# An antibody Fv against a DUF4286 family protein

The starting design is an antibody Fv that sits across a mostly helical surface of a DUF4286 family protein.

Target sequence: MIIYNETYVVEASAEAEWLQWMRQEHIPAAMATGYFNSHKILEVVDSPNEGVTYCIQYLTDDMTKYYLFRDRHVHHLHTRHHQQFENRYVLFNSIMKTLN

Starting design: VH: EVQLVQSGAEVKKPGSSVKVSCKASGYTFSDYVISWVRQAPGQGLEWMGEINSLYDTEYYAQKFQGRVTITADESTSTAYMELSSLRSEDTAVYYCARAPLFDSFVLDYWGQGTLVTVSS VL: NFMLTQPHSVSESPGKTVTISCTRSSGKIKYHDVQWYQQRPGSAPTTVIYRDSDRPSGVPDRFSGSIDSSSNSASLTISGLKTEDEADYYCQSLDSSSPDLVFGGGTKLTVL

Predicted structure:
Amino acid sequence: MIIYNETYVVEASAEAEWLQWMRQEHIPAAMATGYFNSHKILEVVDSPNEGVTYCIQYLTDDMTKYYLFRDRHVHHLHTRHHQQFENRYVLFNSIMKTLN
Amino acid sequence: EVQLVQSGAEVKKPGSSVKVSCKASGYTFSDYVISWVRQAPGQGLEWMGEINSLYDTEYYAQKFQGRVTITADESTSTAYMELSSLRSEDTAVYYCARAPLFDSFVLDYWGQGTLVTVSS
Amino acid sequence: NFMLTQPHSVSESPGKTVTISCTRSSGKIKYHDVQWYQQRPGSAPTTVIYRDSDRPSGVPDRFSGSIDSSSNSASLTISGLKTEDEADYYCQSLDSSSPDLVFGGGTKLTVL
Repeated sequence: MIIYNETYVVEASAEAEWLQWMRQEHIPAAMATGYFNSHKILEVVDSPNEGVTYCIQYLTDDMTKYYLFRDRHVHHLHTRHHQQFENRYVLFNSIMKTLN
Repeated sequence: EVQLVQSGAEVKKPGSSVKVSCKASGYTFSDYVISWVRQAPGQGLEWMGEINSLYDTEYYAQKFQGRVTITADESTSTAYMELSSLRSEDTAVYYCARAPLFDSFVLDYWGQGTLVTVSS
Repeated sequence: NFMLTQPHSVSESPGKTVTISCTRSSGKIKYHDVQWYQQRPGSAPTTVIYRDSDRPSGVPDRFSGSIDSSSNSASLTISGLKTEDEADYYCQSLDSSSPDLVFGGGTKLTVL
């Protein structure tokens, strides 16, 4: 199983707006590409970081589907997100494979 | 100035193959994907496939899987499309077009087209 | 696995406004960026709209693109029609779960 993980550190004052946007616009757009089987929204609890931290994890069984998603969709999705939340977030991402 | 210059028109017999070239200039070749699109006489546009020379990956439309081969030579900034087992319905103008690497669905510059006529 | 349906032809007088529709048969159009290409007779296509509504440099602002989620369609709107706008227009979008770029059947615009 392949996990495409996006970690967002969001300014506390933007949290409610950000989570609504993610649920209503960003995550539906990513899932509608058809490259991921499922997703998870995780809040990172007991974080030492200022602001609030969330992980959005997209699951696929095929690394080729992640490559197509990267090549076709990531730039546009991240551009739209940045236009909405400029200066109010930091984003890290990673691609992971389950070992069990 | 961005340019995509394609090889000249070809006349082919059924069952043969054709290879069309597309020479790019005015930009860094590996920063863009090259797509191939064809248009039969009086018909619409049909995507055939693409090549990403940075990652050395190709994607082909399902209709053409097994008959089309797309390659690139980075040293000459040239992409190639080869279509095998030609039939009369493959008569068309064949276009190359480039797309940004991470928005590879946007065909922002097109070549002039190459007419391939398949007749007996 | 989907089609983009365009009207076969549209016509309108110089100076007027025309809208060309592009309807997606399955999947939500708002999630699959729509491009529009103009093709004059005997010429290669050129891009007039990308990502639903963005214009490339050099394309006049009388060309605009939009999405209507309720009808699952995209629209190309050309205002202030000029005789030079007479061309074929194609919409294009992405398939789900495959690499395919899918074009609409094309619309012939006549300016009379």

Residues are numbered sequentially along each chain. Target R72 forms a salt bridge with heavy-chain E50 and hydrogen bonds with heavy-chain S104 and the backbone of light-chain P99. Heavy-chain aromatic rings cover target L68 and R70, while the light-chain loops reach target H75, H76 and the stretch from P28 to Y35. Every structure and effect here is predicted, and nothing is measured.

## The heavy-chain loops and their light-chain neighbours

Problem: Heavy-chain F105 rests against target R72. Would an F105G candidate lose grip on the target?

Solution: No, its predicted grip tightens, and it becomes the baseline. Glycine only grazes R72, so the ring may have crowded an arginine that already has polar partners.

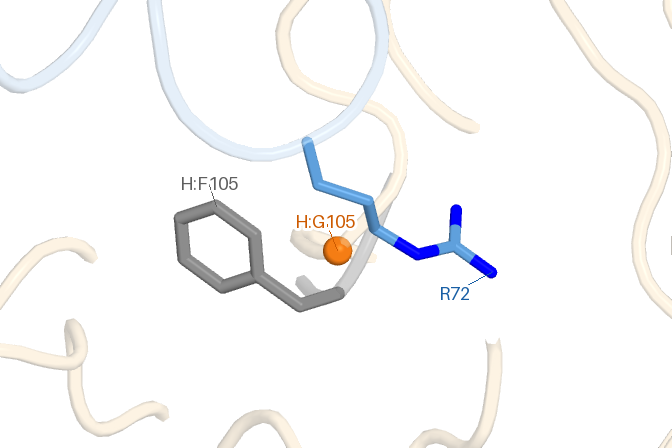
Heavy-chain F105G beside target R72, with the old side chain in gray, the new in orange and the target in blue. Dashes in these pictures mark polar contacts in a single prediction; the text follows the consensus of the predictions, so the two can differ.

Problem: Heavy-chain N52 brushes target D71, while heavy-chain Y59 hydrogen-bonds to D71 and leans on target L68. If the baseline acquires N52G+Y59I, which way does binding move?

Solution: Predicted binding stays about flat, and the baseline stands. Isoleucine still covers L68, while glycine has no lasting partner and heavy-chain Y55 leaves target R70. The tyrosine's hydrogen bond appears dispensable.

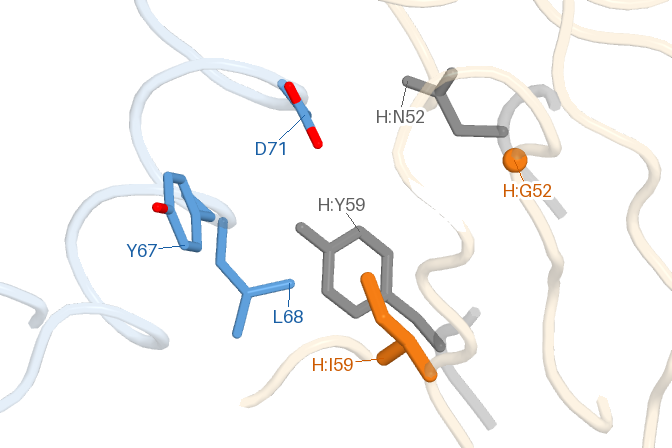
Heavy-chain N52G+Y59I with target Y67, L68 and D71.

Problem: Heavy-chain G105 grazes target R72, and light-chain S97 hydrogen-bonds to the backbone of target T33 and G34. What does G105Y+S97I do to predicted affinity?

Solution: It falls. Tyrosine presses on R72 and heavy-chain D103 gains a hydrogen bond to target H75, but isoleucine gives up the backbone bonds and merely brushes target Y35. Renewed crowding, the lost bonds or both could be responsible.

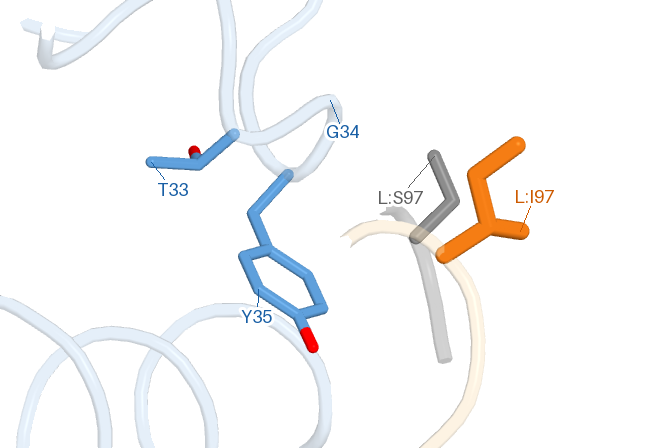
Light-chain S97I with target T33, G34 and Y35.

Problem: Heavy-chain Y59 contacts target L68 and D71, and light-chain Y31 lies across target P28, A29 and A32. Does Y59F+Y31V help or harm?

Solution: It harms predicted binding. Phenylalanine meets target T64, Y67 and L68, but valine reaches only A32. The Fv shifts, weakening its ties to target R72, H75 and H76 and bringing heavy-chain E50 near target D71, where like charges may repel.

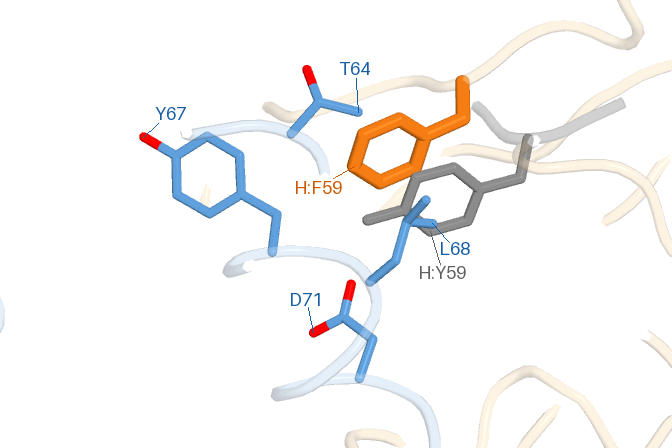
Heavy-chain Y59F with target T64, Y67, L68 and D71.

Problem: Take heavy-chain Y59 again, on target L68 and D71, with light-chain S97, bonded to target T33 and G34. How does Y59G+S97T change affinity?

Solution: It lowers predicted affinity sharply. Neither new residue holds on to the target, and light-chain Y31 loses target P28. Uncovering L68 is a plausible cost, though it cannot be separated from the lost backbone bonds.

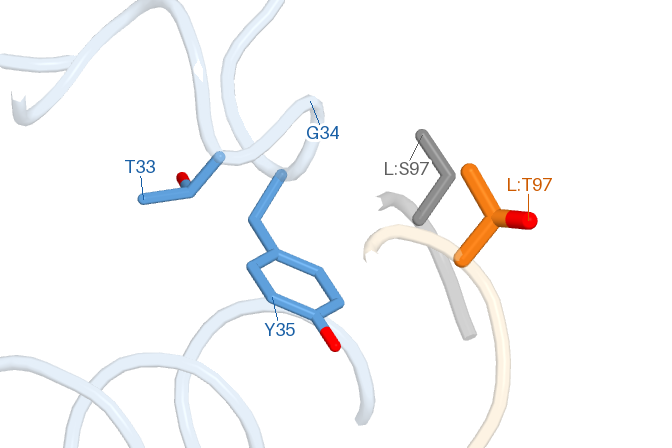
Light-chain S97T with target T33, G34 and Y35.

## Around target R72

Problem: Heavy-chain D103 lies against target H75, and light-chain L94 against target R72 and H73. What word describes the effect of D103G+L94E on binding?

Solution: Decline, and the predicted drop is large. Glutamate makes a salt bridge with R72 and hydrogen bonds to target Y35 and H73, while glycine bonds to the backbone of target D71. However, heavy-chain S104 loses its hydrogen bonds to D71 and R72, which may be worth more than the new ones.

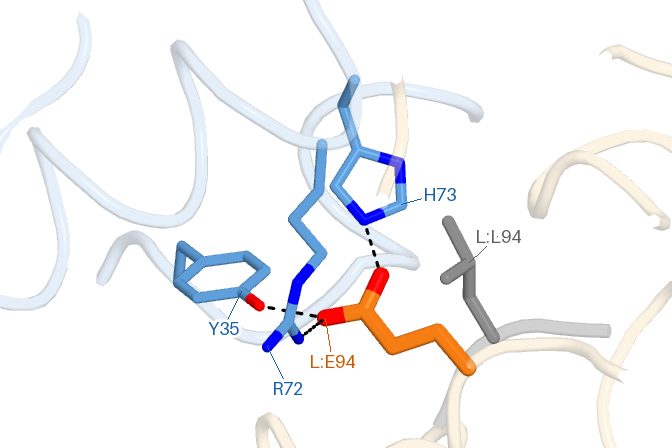
Light-chain L94E with target Y35, R72 and H73.

Problem: Light-chain L94 and L101 both flank target R72, and L94 also meets target H73. Would L94F+L101T loosen the grip?

Solution: Yes, the predicted grip loosens greatly. The Fv cannot be placed reliably on the target, so contacts offer no explanation.

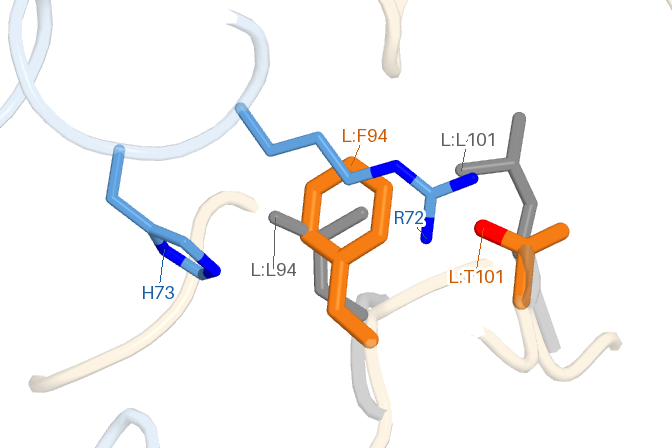
Light-chain L94F+L101T with target R72 and H73.

Problem: Heavy-chain D103 touches target H75, while light-chain P99 sits on target L68 and bonds to target R72 through its backbone. Which way does D103S+P99I move binding?

Solution: Steeply downward, in the prediction. Proline may hold its loop in shape, but this candidate's placement is too uncertain to tell.

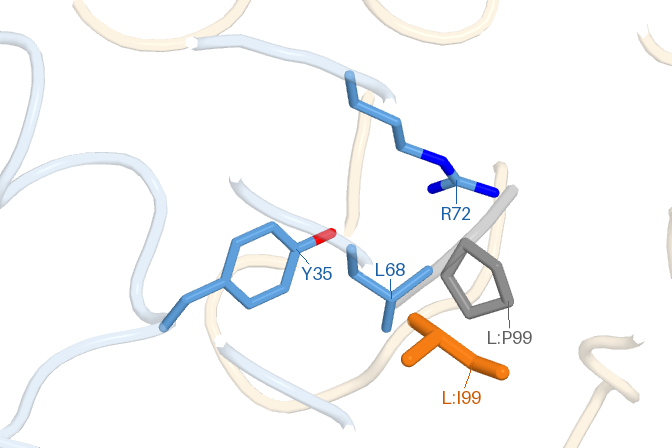
Light-chain P99I with target Y35, L68 and R72.

## Along the target helices

Problem: Heavy-chain N52 brushes target D71, and light-chain Y31 covers target P28, A29 and A32. What happens to predicted affinity with N52V+Y31D?

Solution: It falls. Valine remains marginal, while aspartate keeps A29 and gains a salt bridge to target R80 and a backbone hydrogen bond to target H76. Light-chain K30 also approaches the like-charged R80, and light-chain S97 loses target G34. The new bonds probably fail to repay these costs and the loss of the broad ring.

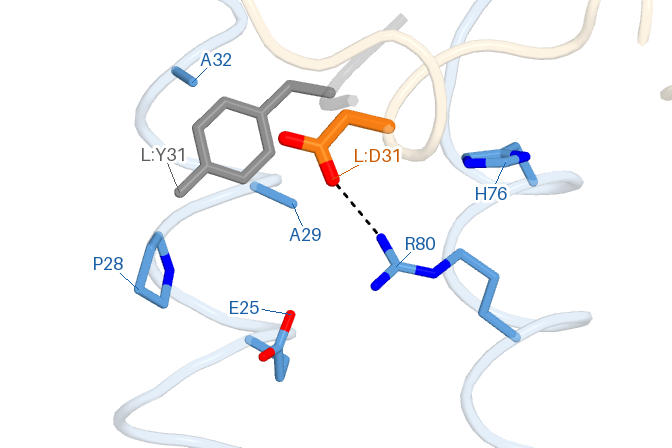
Light-chain Y31D with target P28, A29, A32, H76 and R80.

Problem: Heavy-chain F102 rests on target R70, and light-chain L101 on target R72. Does F102N+L101F help or harm?

Solution: It harms modelled binding. The new phenylalanine keeps R72, but asparagine only skims target R70, D71 and H75, and light-chain S97 loses its bond to target G34. Removing the ring from R70 is one likely cost.

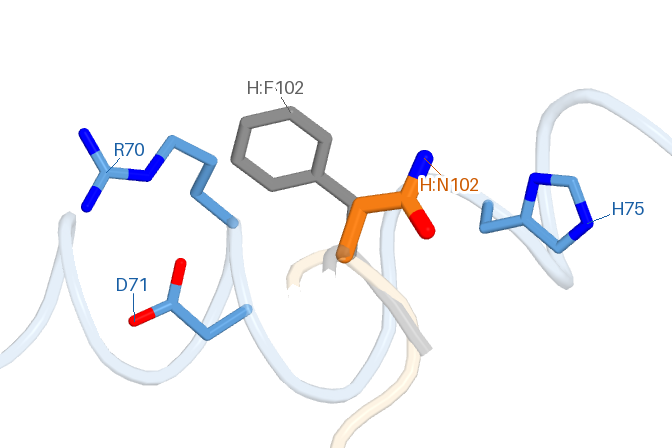
Heavy-chain F102N with target R70, D71 and H75.

Problem: Stay with heavy-chain F102, on target R70. How does F102Y alone change affinity?

Solution: Predicted affinity is essentially unchanged, and the substitution is not kept. Tyrosine lies on R70 too, suggesting that the ring does the work and the hydroxyl adds little.

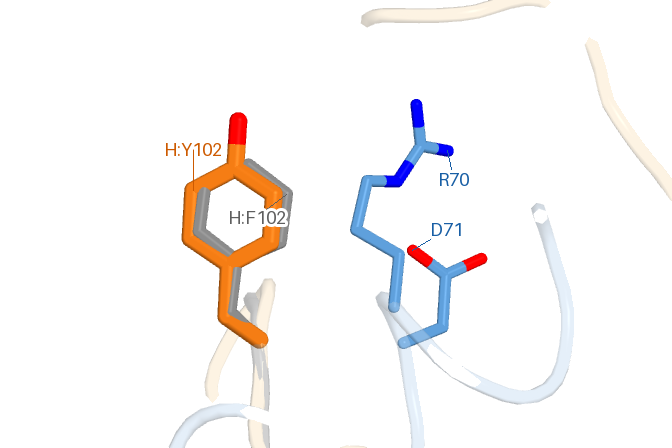
Heavy-chain F102Y with target R70 and D71.

Problem: Heavy-chain N52 and T57 each graze target D71. What effect does N52R+T57S have on binding?

Solution: None to speak of is predicted, so the baseline stays. Arginine forms a salt bridge with D71, while serine drifts out of contact. The bridge may only just repay the cost of stripping water from the charges.

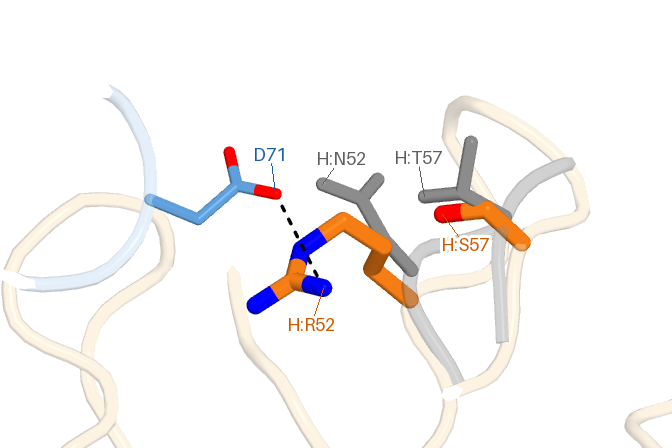
Heavy-chain N52R+T57S with target D71.

## The light-chain loops and the adjoining CDR-H3

Problem: Light-chain S96 hydrogen-bonds to the backbone of target A32, and light-chain S97 to that of target T33 and G34. Would an S96V+S97G candidate lose grip?

Solution: No, its computed grip tightens, making it the baseline. Valine lightly touches A32, T33 and G34, and glycine keeps the T33 backbone bond. Heavy-chain D103 leaves target H75, and light-chain D33 loses its hydrogen bond to target H76. These contacts do not explain the gain, though glycine may ease strain in the loop.

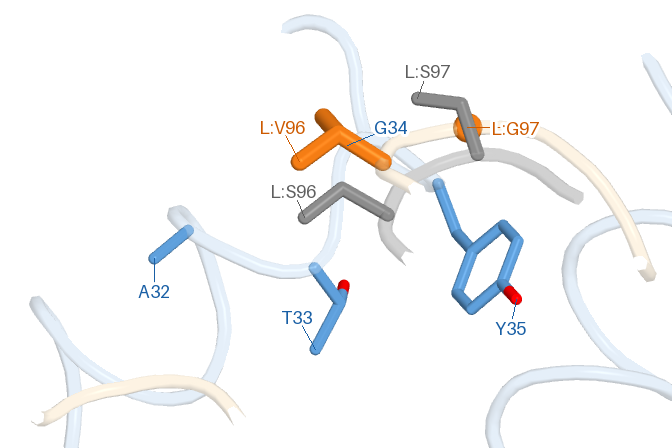
Light-chain S96V+S97G with target A32, T33, G34 and Y35.

Problem: Light-chain H32 skims target A32 and T33, and light-chain D33 rests against target H76. If the baseline acquires H32F+D33Q, where does binding go?

Solution: Upward, by prediction, and both substitutions carry forward. Phenylalanine settles on target T33 and H73, and glutamine adds a hydrogen bond to H76. Heavy-chain D103 regains target H75, and light-chain L94 regains H73. Better nonpolar packing and a longer polar reach may each contribute.

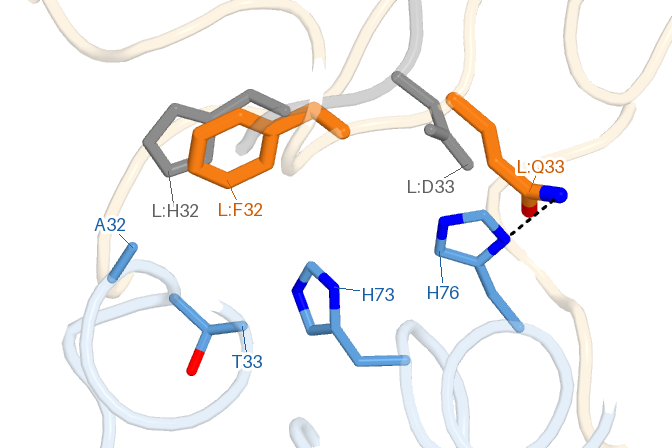
Light-chain H32F+D33Q with target A32, T33, H73 and H76.

Problem: Heavy-chain D103 touches target H75 and shares a backbone hydrogen bond with target D71, as light-chain G97 does with target T33. What does D103N+G97Y do to predicted affinity?

Solution: It falls. Asparagine keeps H75 but loses the D71 bond. Tyrosine keeps T33 and adds target G34 and K65, and light-chain K30 pairs with target E25. The lost bond or reduced loop freedom may outweigh these additions.

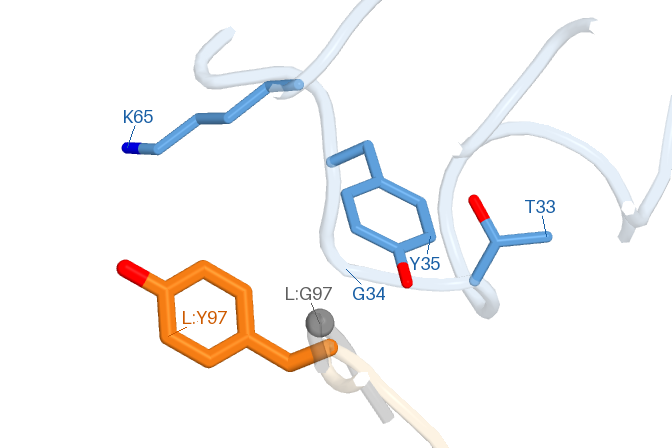
Light-chain G97Y with target T33, G34, Y35 and K65.

Problem: Heavy-chain S104 hydrogen-bonds to target D71 and R72 through both backbone and side chain. Does S104Q help or harm?

Solution: It harms predicted binding. Glutamine retains only part of that network, and heavy-chain F102 comes off target R70. Serine's short reach probably suits this close approach better.

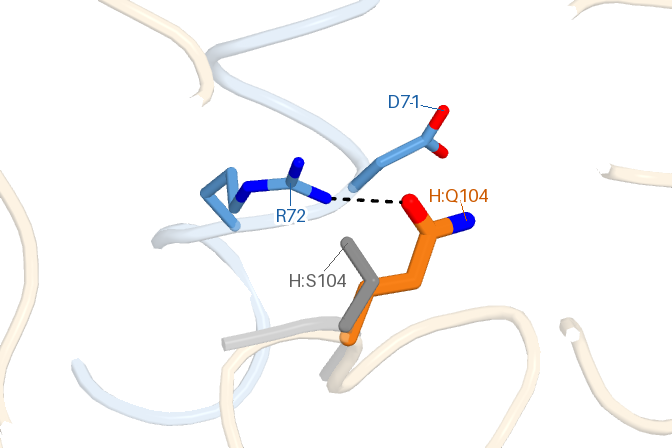
Heavy-chain S104Q with target D71 and R72.

Problem: Light-chain Q33 lies against target H76 and hydrogen-bonds to it. How does Q33E change affinity?

Solution: Expected affinity is about the same, and glutamine stays. Glutamate makes the same contacts, suggesting that length and hydrogen bonding matter more here than charge.

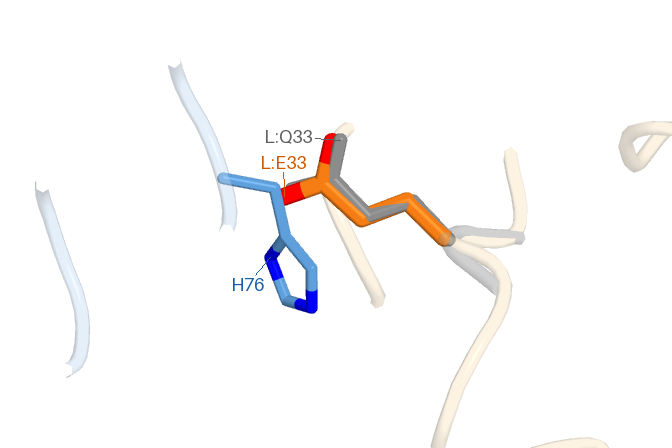
Light-chain Q33E with target H76.

Problem: Light-chain G97 bonds to the backbone of target T33, and light-chain L101 now only grazes target R72. What word sums up G97D+L101N?

Solution: Decline, a large one in predicted binding. Aspartate keeps the T33 bond, touches target G34 and forms a salt bridge with target K65. Asparagine loses touch with the target, and light-chain L94 leaves target H73. Leucine may have supported the loop, or aspartate may strain it.

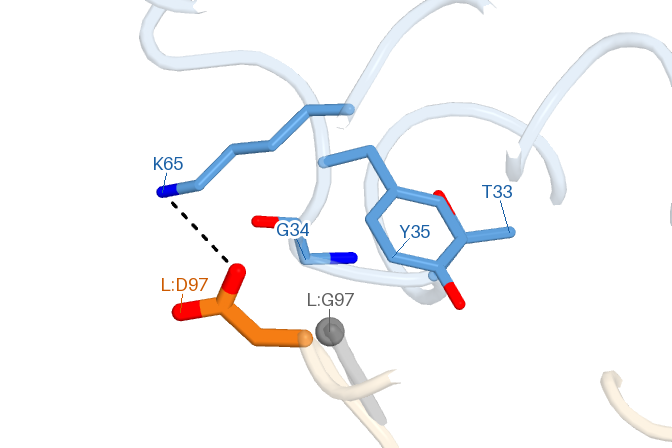
Light-chain G97D with target T33, G34, Y35 and K65.

## The whole interface

The best design carries heavy-chain F105G and light-chain H32F+D33Q+S96V+S97G. It is predicted to bind far better than the start, with a confidently modelled interface.

Final design: VH: EVQLVQSGAEVKKPGSSVKVSCKASGYTFSDYVISWVRQAPGQGLEWMGEINSLYDTEYYAQKFQGRVTITADESTSTAYMELSSLRSEDTAVYYCARAPLFDSGVLDYWGQGTLVTVSS VL: NFMLTQPHSVSESPGKTVTISCTRSSGKIKYFQVQWYQQRPGSAPTTVIYRDSDRPSGVPDRFSGSIDSSSNSASLTISGLKTEDEADYYCQSLDVGSPDLVFGGGTKLTVL

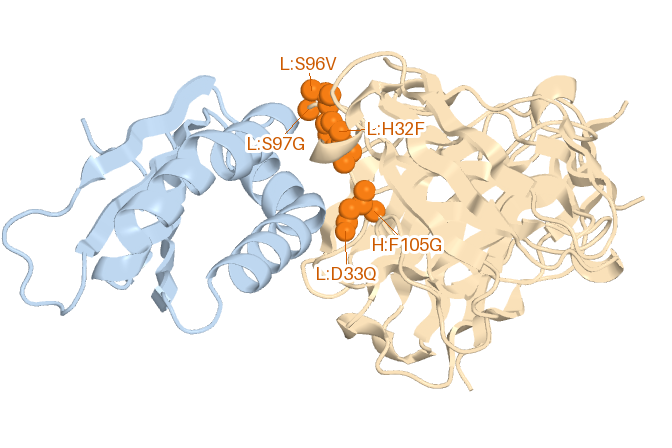
The whole final complex, with the target in pale blue, the binder in pale orange and side chains that differ from the start as orange spheres.

The predictions favor a close polar fit around target D71 and R72, supplied by acidic heavy-chain E50, short heavy-chain S104 and the backbones of heavy-chain D103 and light-chain P99. Beside these, they prefer glycine to a ring at heavy-chain 105. They also favor keeping light-chain L94, P99 and L101 and heavy-chain D103, although those are only ever changed in pairs.

Around that centre, the favored designs have aromatic rings at heavy-chain 55 and 102 against target R70, and a sizeable nonpolar surface at heavy-chain 59 against target L68. Light-chain 31 and 32 appear to suit rings, and light-chain 33 takes glutamine or glutamate to reach target H76. Valine and glycine together suit light-chain 96 and 97, beside the backbone of target T33.

The predictions argue against crowding target R72, stripping rings from the helical patches and trading a good fit for a salt bridge. None of the candidates that gains a salt bridge outranks its baseline.